The binder covers an exposed strand edge, the helices beside it and a nearby hydrophobic loop on a possible zinc metallopeptidase from Candidatus Dojkabacteria. All structures here are models, and the effects on binding are estimates that no experiment has tested.

Target, possibly one domain of the protein: MQLDQFEQYVQEGITRIPADFREHLENVSLVIEDFPTAHQFNKMRLKHKWQLFGLYEGVPLPKRTSSYSMVLPDKITLFRQPLVNYARDEEHLRQLVANVIWHEIAHYFGYTEEEVRKAESERGIVY

Starting 64-residue minibinder: RRYLIFFGKANGKAAAIKVRREDGEVRKEVVEYDEDITDEELEAIIRQAVEVLELYEELEELLQ

A model of the two together, with the target as the first chain:
Amino acid sequence: MQLDQFEQYVQEGITRIPADFREHLENVSLVIEDFPTAHQFNKMRLKHKWQLFGLYEGVPLPKRTSSYSMVLPDKITLFRQPLVNYARDEEHLRQLVANVIWHEIAHYFGYTEEEVRKAESERGIVY
Amino acid sequence: RRYLIFFGKANGKAAAIKVRREDGEVRKEVVEYDEDITDEELEAIIRQAVEVLELYEELEELLQ
Repeated sequence: MQLDQFEQYVQEGITRIPADFREHLENVSLVIEDFPTAHQFNKMRLKHKWQLFGLYEGVPLPKRTSSYSMVLPDKITLFRQPLVNYARDEEHLRQLVANVIWHEIAHYFGYTEEEVRKAESERGIVY
Repeated sequence: RRYLIFFGKANGKAAAIKVRREDGEVRKEVVEYDEDITDEELEAIIRQAVEVLELYEELEELLQ
């Protein structure tokens, strides 16, 4: 898939963030990479580079104190090649991208992986 | 060609700003914003987004 088309689907996924969540996002950057770095691969204890679709790195909102600095934003990374490779078709890719964006935003709000998985199940989100 | 989408706030109002450098120029696009955001608030968030892009560019140069 061309990078321009993938970027379009990312922007679509961002527009689907509920306003209640979007209003509270502060000092967060979203970027696209082809694959996890070696550091991310090892930190996440991945078995292979195709495994990881997204990653939140930073200080979740509930843990931000009055001493929090805005010098460098928290980062949400979407991994393009894993996502494109997993998707069955373009409609699935659109859904998958939107779901992964939501997943990483939940980590920004302080949800654990287990809590996010539970919330996804209750919302009918299927990967 | 990568892009950065920055989520920022000014005076309690939120926006998401897409920024990327093309041919030496920074291109900026407003992706989402709070319904009652003012132009001044939006411009402040756009400025934050550009500063973040420039910081990432500096970090990439140092990490070569």

The binder's first strand pairs with the target's edge, while its helix lies against the loop. Each variant makes substitutions in the best binder so far, called the parent.

## Variant 1

Glu29 to Ser replaces a hydrogen-bond partner of target Gln11, and Val52 to Ile changes a contact with target Pro73. Together they neither help nor hurt predicted binding, so the parent stays. Ile52 still meets Pro73, while Ser29 has no steady partner, suggesting that its predecessor's hydrogen bond is dispensable.

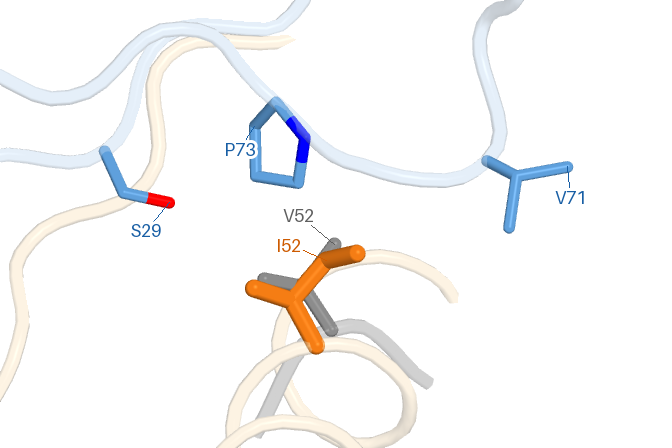
Val52 to Ile near Ser29, Val71 and Pro73, with the old side chain gray, the new one orange and target residues blue. Each close-up shows one of several predicted models, with close polar atoms joined by dashes; only those that persist from model to model count as bonds in the text.

## Variant 2

Ala14 to Gln and Asp34 to Tyr both sit by target Glu23, which the alanine touches and the aspartate may repel. The binder bearing them is predicted to perform like the parent and is not kept. Both new residues touch Glu23, and Gln14 reaches target Arg22. Losses elsewhere, including binder Arg2's salt bridge to target Glu33, may cancel any benefit.

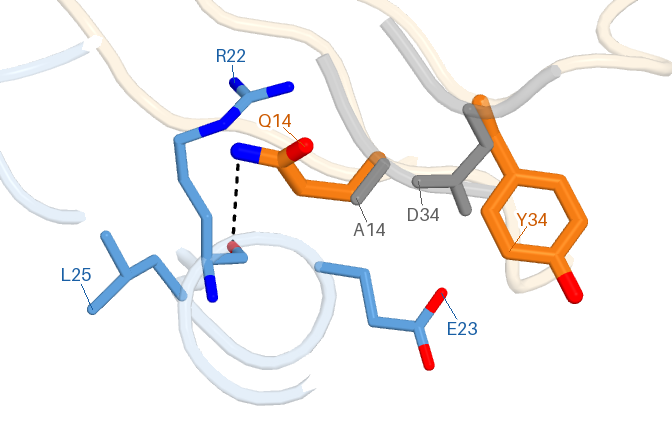
Ala14 to Gln and Asp34 to Tyr near target Arg22, Glu23 and Leu25.

## Variant 3

Ile37 to Met alters a loop residue with no steady target contact. Should it be made, recognition is expected to stay about the same, so the parent remains. Methionine finds no partner either.

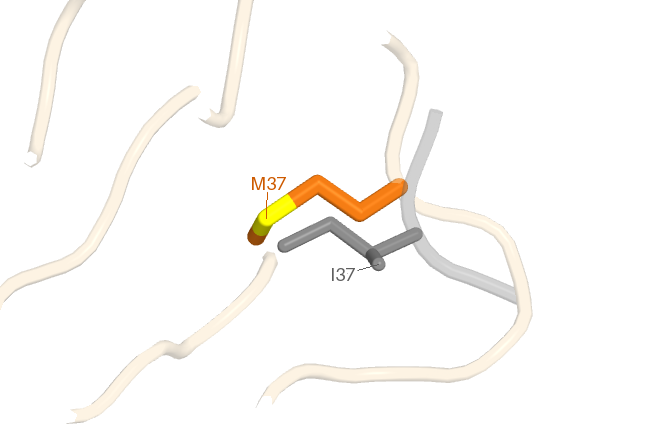
Ile37 to Met, with no target residue close enough to draw.

## Variant 4

Glu32 to Gln changes a residue that touches target Thr15 and forms a salt bridge with Arg22. Gln48 to Met changes one without steady contacts. The pair leaves predicted binding about level and is dropped. Gln32 hydrogen-bonds to Arg22 and the Thr15 backbone, perhaps replacing the salt bridge, while Met48 engages nothing.

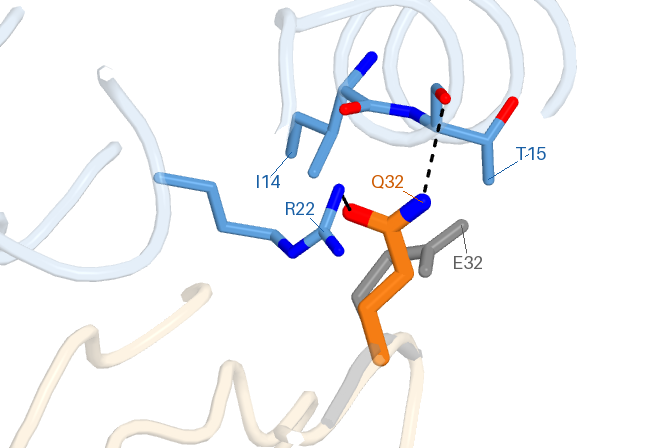
Glu32 to Gln near target Ile14, Thr15 and Arg22.

## Variant 5

Leu4 to Phe comes with Phe7 to Gln. Leu4 only grazes target Ser29, Leu30 and Val31, whereas Phe7 nestles among Ile14, Ile17, Leu25 and Val28. This binder is predicted to fall far below the parent. No reliable bound arrangement emerges. A polar amide in that greasy pocket is a likely cause, though Phe4 may contribute.

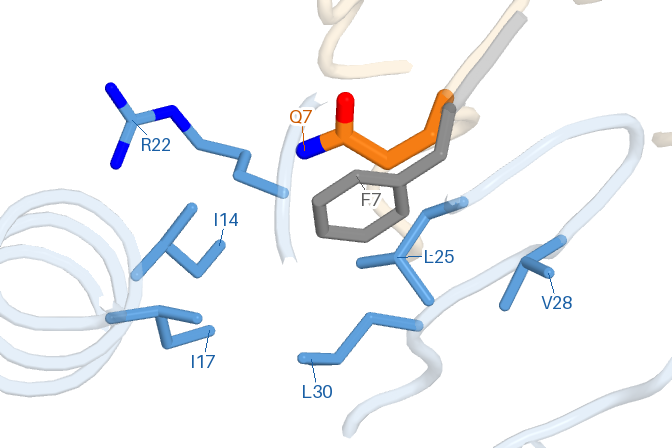
Phe7 to Gln among target Ile14, Ile17, Leu25, Val28 and Leu30.

## Variant 6

Leu4 to Ala shortens that grazing residue, and Leu55 to Lys replaces a contact with target Val71 and Leu72. With both, recognition is expected to deteriorate. Ala4 remains marginal, Lys55 keeps only Leu72, and binder Arg2 loses its salt bridge. A charge probably suits the hydrophobic loop poorly.

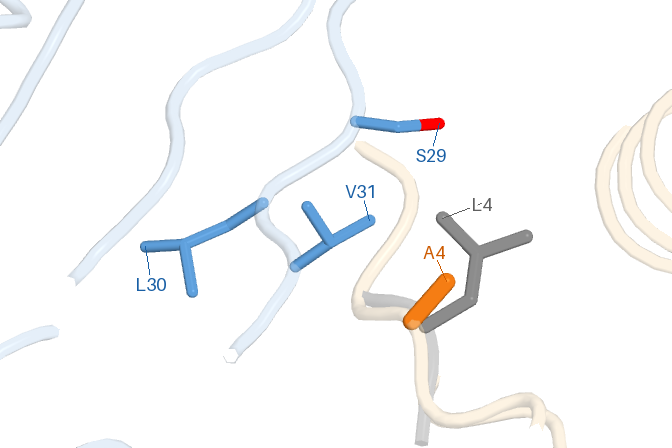
Leu4 to Ala near target Ser29, Leu30 and Val31.

## Variant 7

Phe7 to Val and Leu55 to Tyr alter the residues facing the pocket and the loop, respectively. The combination hurts predicted binding. The model cannot place this binder with confidence, so any explanation is tentative: valine may underfill the pocket, or tyrosine may fit the loop badly.

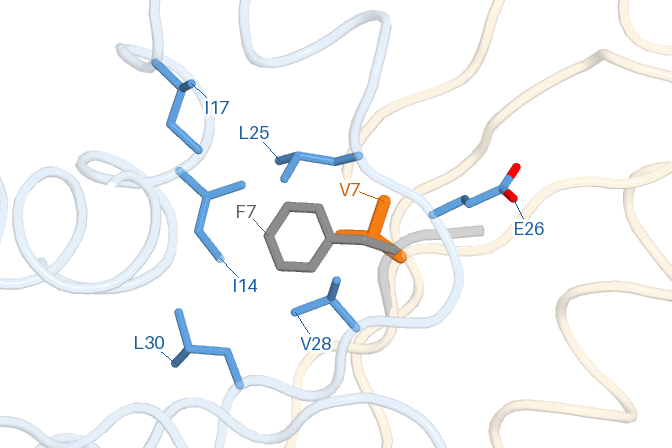
Phe7 to Val among target Ile14, Ile17, Leu25, Val28 and Leu30.

## Variant 8

Glu32 to Tyr gives up the salt bridge with target Arg22, while Glu54 to Leu changes a helix position with no steady contact. The binder carrying both is predicted to outperform the parent and takes its place. Tyr32 lies against target Ile14 and Arg22, plausibly covering their nonpolar parts. Leu54 makes no steady contact but could help indirectly.

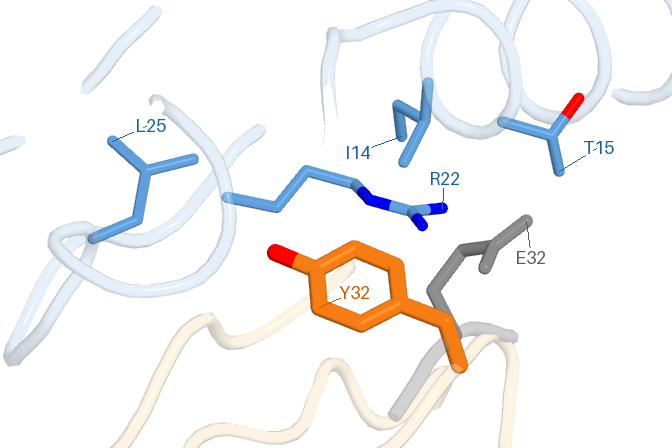
Glu32 to Tyr near target Ile14, Thr15, Arg22 and Leu25.

## Variant 9

Lys9 to Asn is paired with Val52 to Phe. The lysine touches target Glu26 and hydrogen-bonds to the Glu23 backbone, and the valine rests on Pro73. Should both be made, predicted recognition will deteriorate sharply. Asn9 keeps those contacts and Phe52 adds target Leu72, though binder Tyr56 leaves target Ser29. Contacts explain little here; lost positive charge or crowding may be responsible.

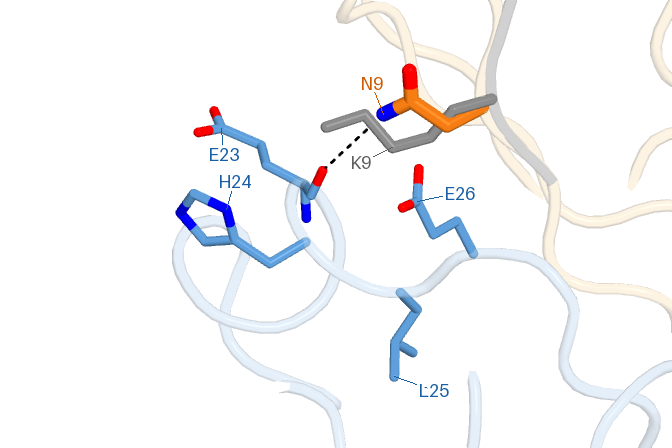
Lys9 to Asn near target Glu23, His24, Leu25 and Glu26.

## Variant 10

Ile5 to Thr and Phe6 to Tyr lie in the pairing strand, where Ile5 touches target Ile14 and Phe6 touches Asn27 and Pro73. Together they help predicted binding and join the parent. Thr5 retains Ile14 and a backbone hydrogen bond with target Leu30. Tyr6 keeps its packing and adds a hydrogen bond to Asn27, while binder Phe7 gains target Ile17 and Leu30. Either substitution could account for the gain.

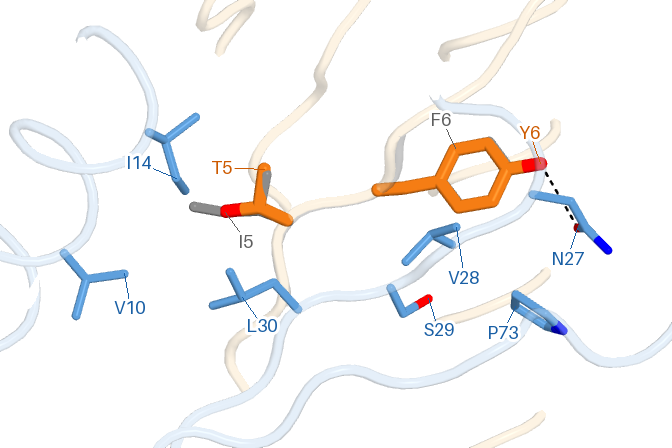
Ile5 to Thr and Phe6 to Tyr near target Ile14, Asn27, Leu30 and Pro73.

## Variant 11

Gly8 to Trp adds bulk where the binder skims target Leu25, Glu26 and Asn27, and Lys9 to Gln replaces the residue meeting Glu23 and Glu26. This binder is predicted to do far worse than the parent. Trp8 only brushes Leu25, and Gln9 loses the hydrogen bond to Glu23. Removing positive charge beside two glutamates may again be costly, though tryptophan could also disturb the strand.

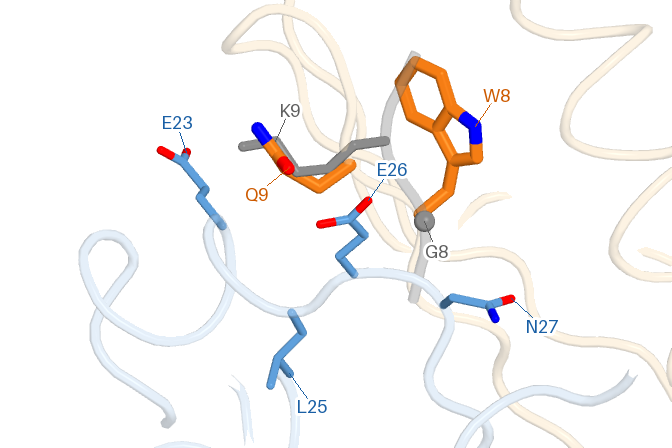
Gly8 to Trp and Lys9 to Gln near target Glu23, Leu25, Glu26 and Asn27.

## Variant 12

Phe7 to Met changes the pocket residue, and Leu55 to Phe changes one now touching only target Leu72. If both are made, recognition is expected to worsen. Met7 keeps the strand pairing, Leu25 and Val28 but loses Ile14, Ile17 and Leu30. Phe55 gains no partner. Methionine's flexibility or an awkward ring at the loop could be to blame.

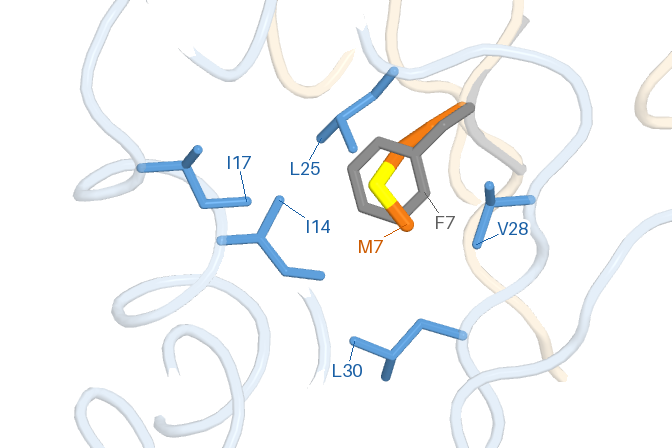
Phe7 to Met among target Ile14, Ile17, Leu25, Val28 and Leu30.

## Variant 13

Arg20 to Asn replaces the salt-bridge partner of target Glu7, and Tyr32 to Arg replaces the ring on target Ile14 and Arg22. The pair greatly hurts predicted binding. Asn20 has no steady contact. Arg32 hydrogen-bonds to the target's Thr15 backbone but puts positive charge beside Arg22, so repulsion probably compounds the lost salt bridge.

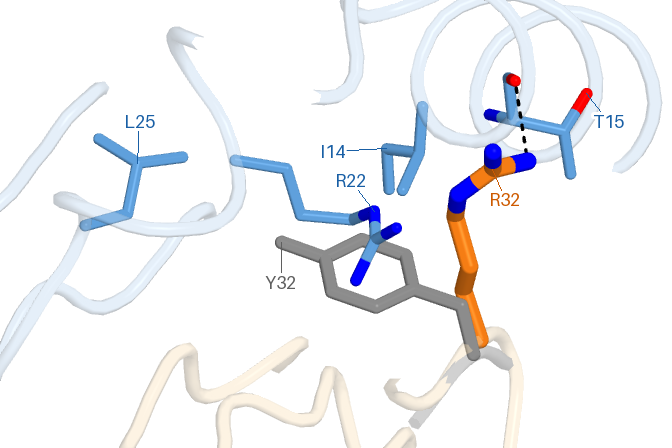
Tyr32 to Arg near target Ile14, Thr15, Arg22 and Leu25.

## Variant 14

Tyr3 to Lys changes a residue lying on target Glu7 and Ile32. The resulting binder is predicted to underperform the parent. Lys3 forms a salt bridge with Glu7 but leaves Ile32, and binder Arg20 loses its own bridge to Glu7. Apparently one ion pair just replaces another, at the cost of aromatic packing.

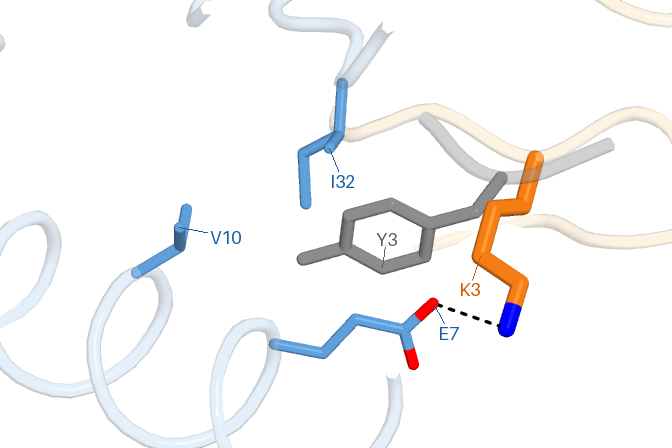
Tyr3 to Lys near target Glu7, Val10 and Ile32.

## Variant 15

Phe7 to Leu and Leu55 to Met revisit the pocket and the contact with target Leu72. With both, recognition is expected to continue much as before, so the parent stays. Leu7 loses the same contacts as Met7 did, so those losses alone cannot explain variant 12. Met55 reaches target Val71 as well as Leu72, which may compensate, along with new packing elsewhere.

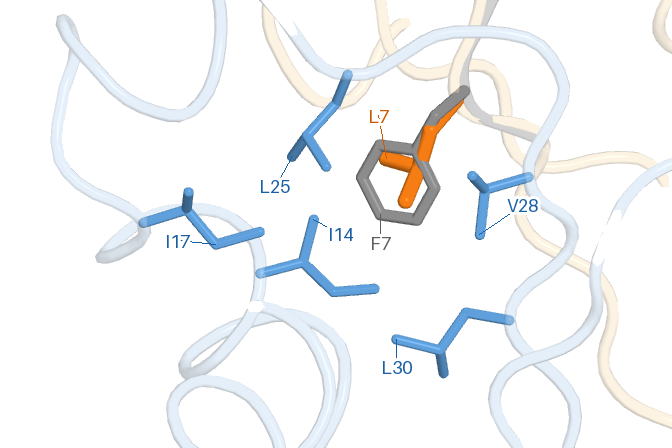
Phe7 to Leu among target Ile14, Ile17, Leu25, Val28 and Leu30.

## Variant 16

Gln48 to Arg lengthens a helix residue that has no steady target contact. It helps predicted binding and is kept. Arg48 hydrogen-bonds to target Asn27 and the backbone of Met70 and Val71. Its long reach and multiple hydrogen-bond donors likely tie strand and loop together, which methionine in variant 4 could not do.

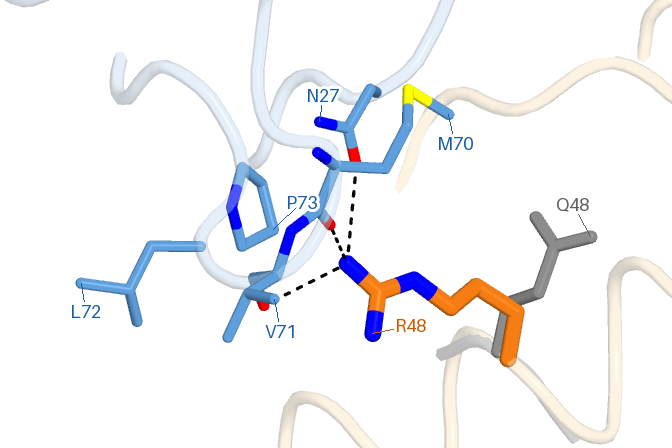
Gln48 to Arg near target Asn27, Met70, Val71, Leu72 and Pro73.

## What this target wants

The best design is variant 16, which combines Ile5 to Thr, Phe6 to Tyr, Glu32 to Tyr, Gln48 to Arg and Glu54 to Leu. It is predicted to bind far better than the start, with a confidently modeled interface.

Final binder: RRYLTYFGKANGKAAAIKVRREDGEVRKEVVYYDEDITDEELEAIIRRAVEVLLLYEELEELLQ

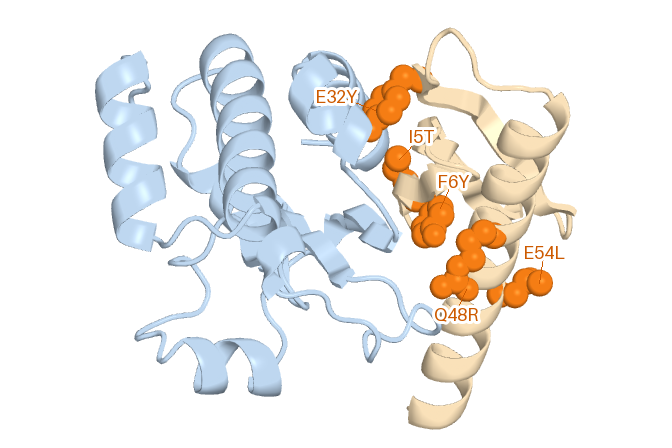
The final complex, with the target pale blue, the binder pale orange and side chains that differ from the start as orange spheres.

The predictions favor backbone pairing of binder positions 5 and 7 with target Asn27, Val28 and Leu30, plus a sizable hydrophobic residue at 7, phenylalanine or possibly leucine. Around this core they favor tyrosines at 3, 6 and 32, Arg48 reaching the loop backbone, and Lys9 and Arg20 facing target glutamates. Against the hydrophobic loop, valine or isoleucine suits binder position 52, and leucine or methionine suits 55.

They disfavor lysine in place of Tyr3. Less certainly, because these substitutions came in pairs, they argue against a small or polar residue at 7, bulk at 8, a neutral amide at 9 or 20, positive charge at 32 or 55, and aromatic rings at 52 or 55.